Shaping a nanobody against a Pseudomonas DUF7693 protein

One tyrosine on a strand of the target meets the starting nanobody's framework and its CDR2 and CDR3 binding loops all at once. Around it lie more tyrosines, small residues and several acidic side chains. The target is a DUF7693 domain-containing protein from Pseudomonas. All structures and effects described here are computed predictions, with no experimental test behind them.

Target sequence: MAAHSSQVGSVSENTAAELSAREVCQVLREVTFERRMMTKESQASWDEIYAGYFVVSVEGWRISIYNDCDTLDYCEECISSDGRRWSFDSGDRFGTDPIALLSTWQHQTLERLLKAL

Starting nanobody: EVQLVESGGRLVRTGGSLRLSCAASGRSLSDYANGWFRQAPGKEREVVAAISRGKGSTWHADFVKGRFTISRDNAKNTVYLQMNSLKPEDTAVYYCAAGDVINAGGDADYWGQGTQVTVSS

A model of the two together, with the target as the first chain:
């Protein structure tokens, strides 16, 4: 019984497609609905960071979120579990921050969950 | 790499005002979060105020809220601490810091040498 067909659509680190902001938003949305587990990778808690990045893991995804003086601001970088990457580009007028795509309730819920980690 | 130089610390009377400056060279301060810390003799260093990278959102410790204001002038690559209504308990060496994070643990990447503020009765 050979499973060679699983390698036909090979994915390598050098061909990792960029993540879209919408894909990252979907993962965060699923955290707000409690369908995915989010854990802290940063050593300090959200309230102990007065300005700077806070890193979480969501089921193998690594997500860097900016704590803008105790408020949830934007997503700086995200690496999916399969190695695809999204990063914030402040110079891209048409780029969309995954946090900006959340509804008001989702944004507030995510901020509360980050503060509880 | 960034070099930070504080200035403006001096002796002032209780109730007085003072502005500290922290000039940076090497990189833009707006690429980092910036903060002011203080340490009195025999005490642990504590964070006084922080300002976020880019947007310049600010945070102030409760013990200075309403009296101290952090600000940044990106054109001069300088961060300031305006200190009003000074009290003897504000006597300390004040340090400017910059980094990816300003937190209670003082994990900032770059630090100045400090400037002494002394508030007399």
């Amino acid at each position: 019984m050979a499973a060679h067909s699983s390698q036909v659509g090979s994915v390598s680190e050098n061909t990792a497609a960029e993540l879209s902001a919408r894909e990252v938003c979907q993962v965060l949305r699923e955290v707000t609905f409690e369908r995915r587990m989010m854990t802290k990778e940063s050593q300090a808690s959200w309230d102990e960071i007065y300005a700077g990045y806070f890193v979480v893991s969501v089921e193998g995804w690594r997500i860097s979120i900016y704590n803008d003086c105790d408020t949830l601001d934007y997503c700086e970088e995200c690496i999916s579990s399969d190695g695809r990457r999204w990063s914030f580009d402040s110079g891209d007028r048409f780029g969309t921050d995954p946090i900006a795509l959340l509804s008001t309730w989702q944004h507030q819920t995510l901020e509360r969950l980050l503060k509880a980690l | 790499e960034v070099q930070l130089v504080e200035s403006g610390g001096r002796l002032v009377r209780t109730g007085g005002s003072l502005r500290l400056s922290c000039a940076a060279s090497g990189r833009s301060l707006s690429d980092y979060a910036n903060g002011w810390f203080r340490q009195a003799p025999g005490k642990e260093r504590e964070v006084v105020a922080a300002i976020s990278r880019g947007k310049g959102s600010t945070w102030h410790a409760d013990f200075v809220k309403g009296r101290f204001t952090i600000s940044r002038d990106n054109a001069k690559n300088t961060v300031y601490l305006q200190m009003n209504s000074l009290k003897p308990e504000d006597t300390a060496v004040y340090y400017c810091a910059a980094g990816d994070v300003i937190n209670a643990g003082g994990d900032a990447d770059y630090w100045g040498q400090g400037t002494q503020v002394t508030v007399s009765s």

Numbering runs sequentially along each chain and follows no antibody scheme, and that tyrosine is the target's Y50. Every mutation is in the nanobody, and each variant is built on and compared with the incumbent, the best design so far.

What does S to T at position 57, in CDR2, do? Predicted binding is much weaker. The serine hydrogen-bonds to target D68 and rests against target C69, while the variant has no reliable pose. Threonine keeps the hydroxyl, so its extra methyl group may be what this spot cannot accommodate.

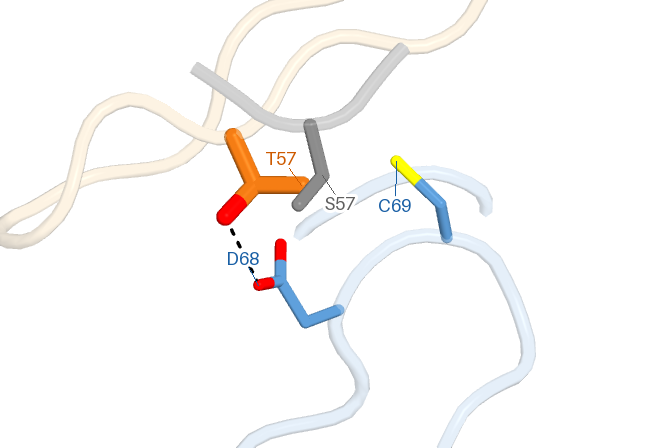
S to T at position 57, with the old side chain in gray, the new one in orange and target D68 and C69 in blue. Throughout, dashed lines are the polar contacts of just the one model drawn; only those that persist from model to model count as bonds in the text.

How does I to V at position 102, in CDR3, fare? It weakens predicted binding sharply. The isoleucine's backbone hydrogen-bonds to the backbone of target Y50 and A51, and with valine the complex cannot be placed with confidence. Valine offers the same backbone groups, so those contacts do not explain the loss.

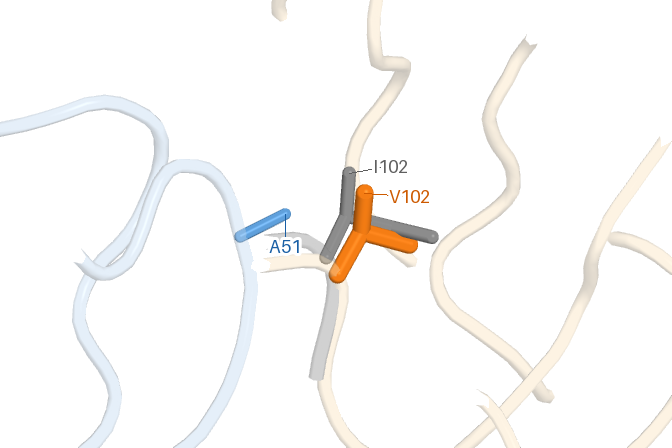
I to V at position 102, beside target A51.

What about R to Y at position 53, in CDR2? Predicted binding is far weaker. The arginine hydrogen-bonds to target Y53, lies against it and target Y66, bonds to Y66 through the backbone, and forms a salt bridge with target E76. The variant finds no convincing pose, perhaps because a rigid ring cannot settle among the target's tyrosines as a flexible chain can.

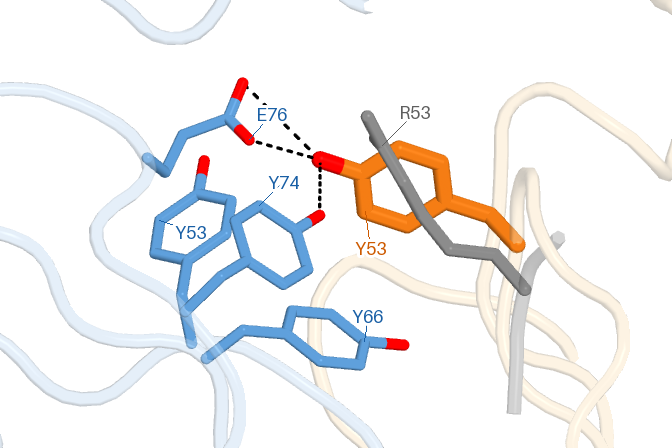
R to Y at position 53, with target Y53, Y66, Y74 and E76.

What happens with R to M at position 53 plus A to L at position 104, in CDR3? The pair gives much weaker predicted binding. Methionine lacks arginine's charge and polar tip, while leucine enlarges an alanine that touches target Y50 and bonds backbone to backbone with target E48. No dependable pose emerges, and either mutation could be responsible.

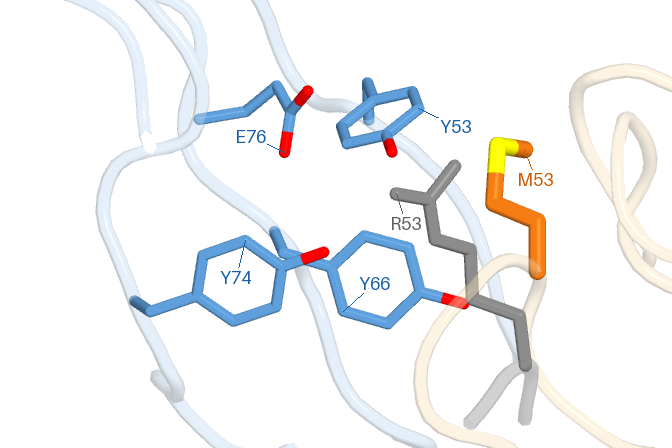
R to M at position 53, near target Y53, Y66, Y74 and E76.

How does the design respond to S to D at position 52, in CDR2? Binding is predicted to be far weaker. The serine sits against target Y66 and hydrogen-bonds to target D68. Aspartate would put a negative charge beside that acidic residue, a plausible reason why the variant's placement becomes uncertain.

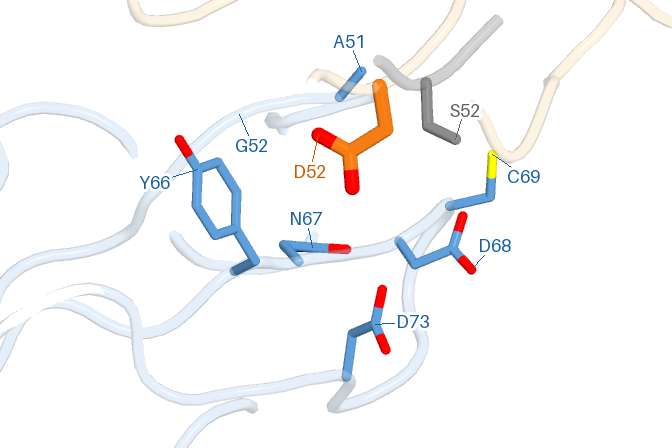
S to D at position 52, among target residues including Y66, D68, C69 and D73.

Does V to I at position 101, in CDR3, make a difference? It does: predicted binding becomes much weaker. The valine nestles against target I49 and G52, but the isoleucine variant yields no trustworthy pose. Such a loss from a single added carbon suggests a closely fitted space.

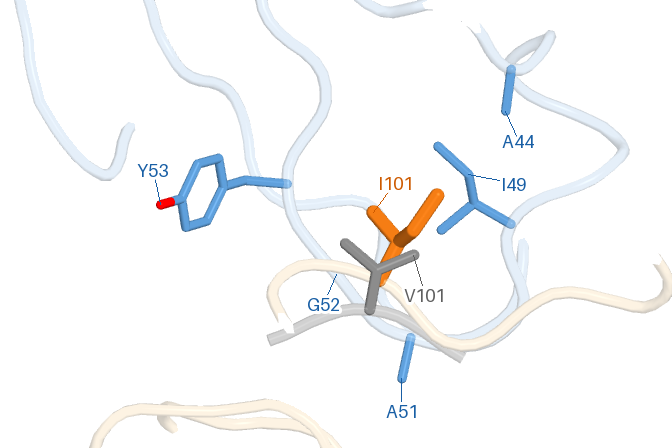
V to I at position 101, with target A44, I49, A51, G52 and Y53.

What comes of G to R at position 54, in CDR2? Predicted binding is stronger, and this variant replaces the starting design as the incumbent. Neither the glycine nor the arginine holds a steady contact with the target in this comparison, so contacts do not explain the gain. A positive charge may simply suit the acidic surroundings.

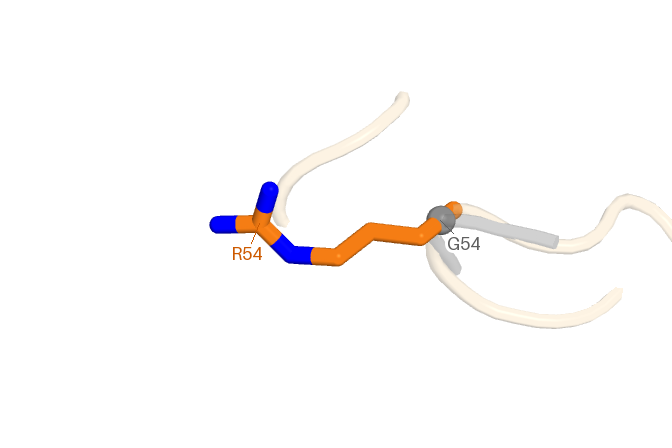
G to R at position 54, with no target residue close enough to be drawn.

And W to M at position 59, in CDR2? This strengthens predicted binding, and the mutation joins R54 in the incumbent. Methionine lies against target Y50 and C69, as tryptophan does. Elsewhere, binder A50, K55 and V101 gain contact with target Y50, D68 and Y53 respectively, while binder A104 leaves target Y50. A slimmer, more flexible side chain may let the neighbouring residues settle closer.

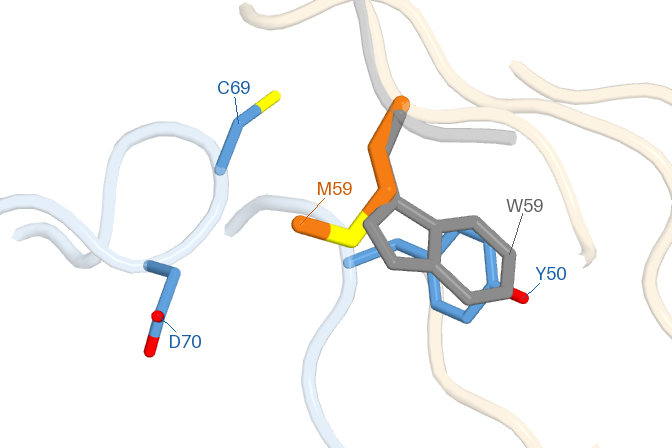
W to M at position 59, beside target Y50, C69 and D70.

What is the effect of A to P at position 33, in CDR1? The variant's predicted binding is far weaker. Proline keeps alanine's contact with target A51, but binder K55 parts from target D68 and binder V101 from target Y53. The ring adds bulk and restricts the backbone, which may disturb how the other loops sit.

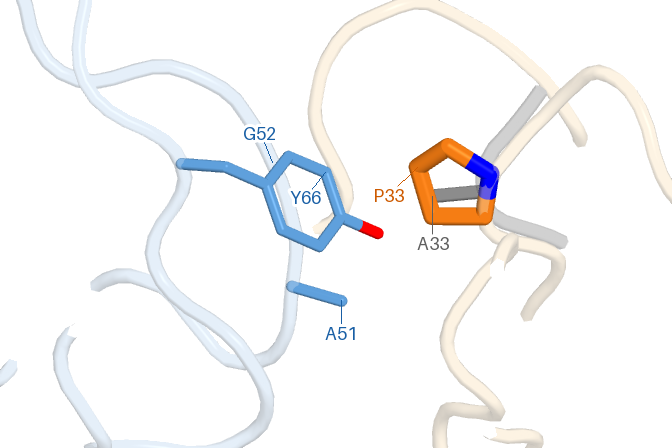
A to P at position 33, with target A51, G52 and Y66.

How do A to S at position 50, in CDR2, and N to L at position 103, in CDR3, work together? They leave predicted binding much weaker. The alanine rests on target Y50, whereas the more polar serine only grazes target Y50, A51 and Y66. Leucine keeps asparagine's contact with target I49 and adds target E48. Binder R54 reaches target F88, but binder K55, S57 and V101 lose their packing against target D68, C69 and Y53 respectively. Neither mutation can be blamed alone.

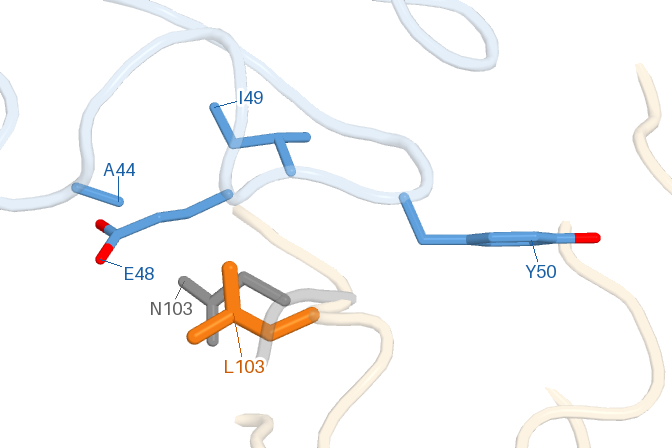
N to L at position 103, near target A44, E48, I49 and Y50.

What follows from R to L at position 54 with M to Y at position 59? Predicted binding weakens greatly. In the current incumbent's model, binder R54 does engage the target, forming a salt bridge with D73 and leaning on Y74. Leucine touches target Y74 and F88 but cannot pair with a charge. Tyrosine still meets target Y50 and C69, yet the surrounding contacts that came with methionine are reversed. The lost charge, the return of a ring, or both may account for the result.

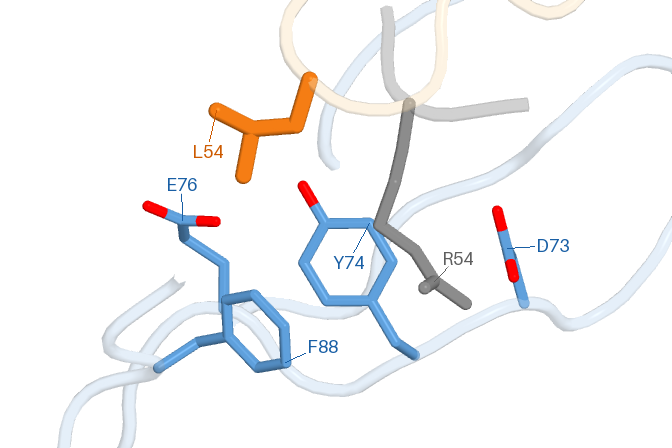
R to L at position 54, with target D73, Y74, E76 and F88.

What does A to I at position 33 bring? Much weaker predicted binding results. Isoleucine reaches beyond target A51 to G52, Y53 and Y66, and the nanobody shifts. Binder S52 trades its hydrogen bond to target D68 for one to target Y74, binder R53 now bonds to target Y53 through the backbone, and binder A50 loses target Y50. As with proline, extra bulk here seems to unseat contacts elsewhere.

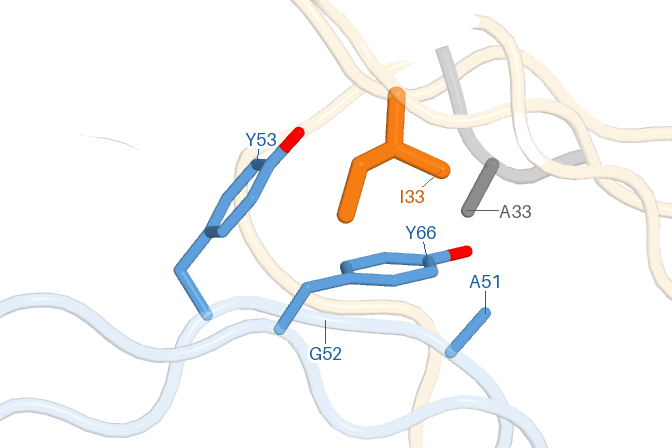
A to I at position 33, beside target A51, G52, Y53 and Y66.

How about V to Y at position 101? Modelled binding is far weaker. The incumbent's valine touches target I49, G52 and Y53, and tyrosine retains only G52. The ring probably cannot fit where valine does, in keeping with the isoleucine result at this position.

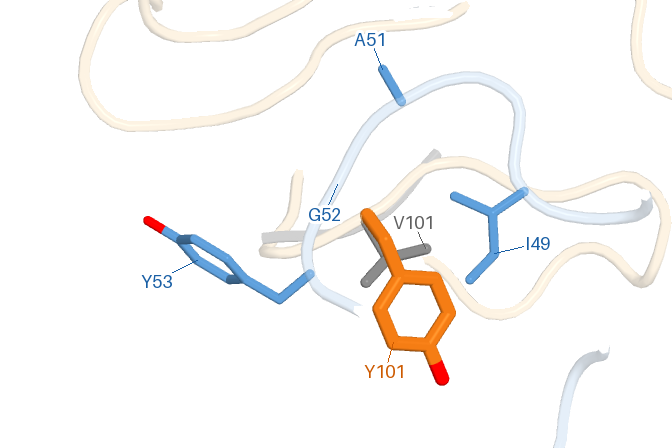
V to Y at position 101, with target I49, A51, G52 and Y53.

Does M to L at position 59 change anything? Predicted binding is about the same, and the incumbent keeps its methionine. Leucine covers the same target residues, Y50 and C69, and binder R54 picks up a contact with target F88. Either of these nonaromatic, hydrophobic side chains appears to serve.

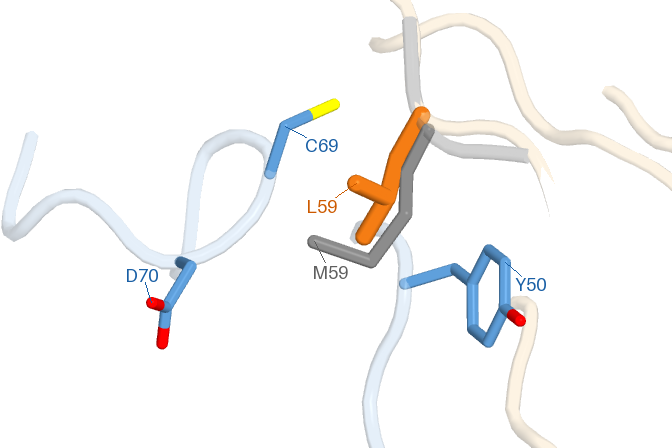
M to L at position 59, near target Y50, C69 and D70.

What if S to N at position 52 is combined with S to D at position 57? Binding is expected to be much weaker. Both serines hydrogen-bond to target D68 in the incumbent, and the variant has no well-defined pose. Crowding and charge repulsion near that aspartate are plausible causes, though the two mutations' effects cannot be separated.

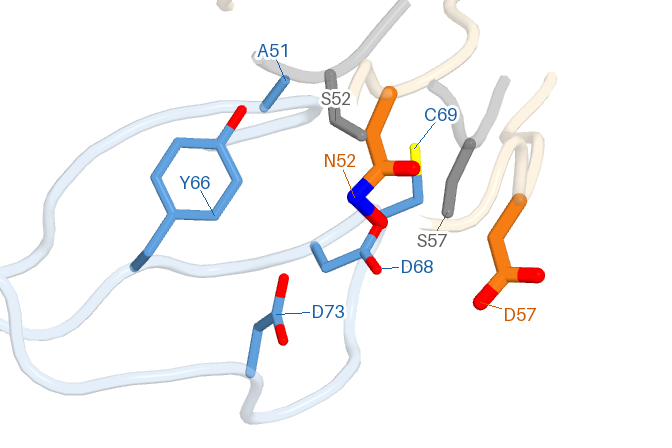
S to N at position 52 and S to D at position 57, with target A51, Y66, D68, C69 and D73.

Where do S to L at position 52 and V to M at position 101 lead? They make predicted binding far weaker. Leucine has no hydroxyl to offer target D68, and methionine is longer than the valine that fits against target I49, G52 and Y53. The complex is no longer modelled with confidence. Both positions are sensitive when mutated singly, so either could be the cause.

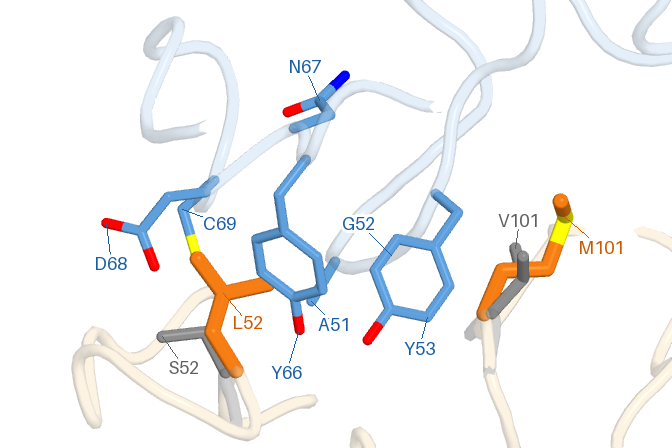
S to L at position 52 and V to M at position 101, laid onto the earlier design's pose, with target residues including G52, Y53, Y66 and D68.

How does R to S at position 53 fare alongside A to V at position 104? Predicted binding is stronger, and both mutations enter the incumbent. Serine gives up arginine's salt bridge with target E76 and its hydrogen bonds to target Y53 and Y74, but keeps the backbone bond to target Y66 and adds a hydrogen bond of its own to that residue. Valine preserves the backbone pairing with target E48 and also packs against it, while binder V101 loses touch with target Y53. Neither mutation can take the credit alone, but the E76 salt bridge appears dispensable in this setting.

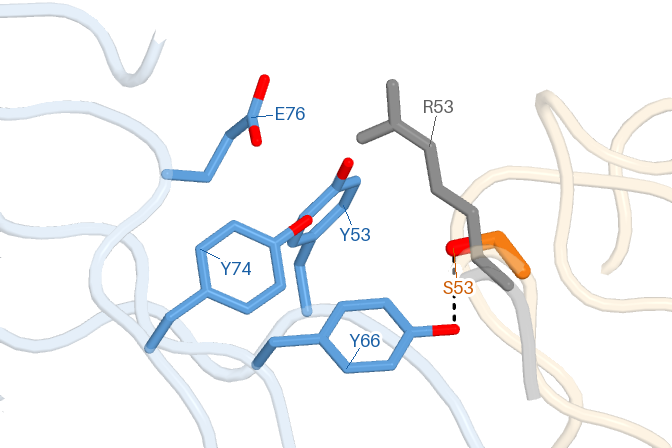
R to S at position 53, with target Y53, Y66, Y74 and E76.

The best design overall carries R to S at position 53, G to R at position 54, W to M at position 59 and A to V at position 104. Its predicted binding is much stronger than the starting nanobody's, and its interface is modelled with confidence.

Final nanobody: EVQLVESGGRLVRTGGSLRLSCAASGRSLSDYANGWFRQAPGKEREVVAAISSRKGSTMHADFVKGRFTISRDNAKNTVYLQMNSLKPEDTAVYYCAAGDVINVGGDADYWGQGTQVTVSS

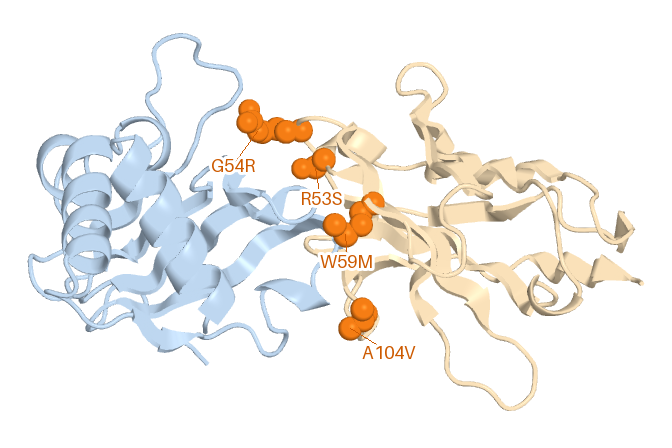
The whole final complex, with the target in pale blue, the nanobody in pale orange and the side chains that differ from the start as orange spheres.

The predictions favor a binder whose CDR3 pairs its backbone with target E48, Y50, A51 and Y53, using positions 100, 102 and 104. Side-chain size appears to matter closely here: valine is preferred at 101 and isoleucine at 102, and swapping either for the other greatly weakens predicted binding. Against target Y50, they favor methionine or leucine at 59 over tryptophan, alongside binder V47 and A50. Position 33 does best as a small alanine against target A51.

In CDR2, the predictions favor serines at 52 and 57 to hydrogen-bond with target D68, and positive side chains at 54 and 55 to pair with target D73. Serine at 53, facing target Y66, and valine at 104, facing target E48, are favored as a pair. They argue against negative charge beside target D68, an aromatic ring at 53, and added bulk at binder positions 33, 52, 57 and 101.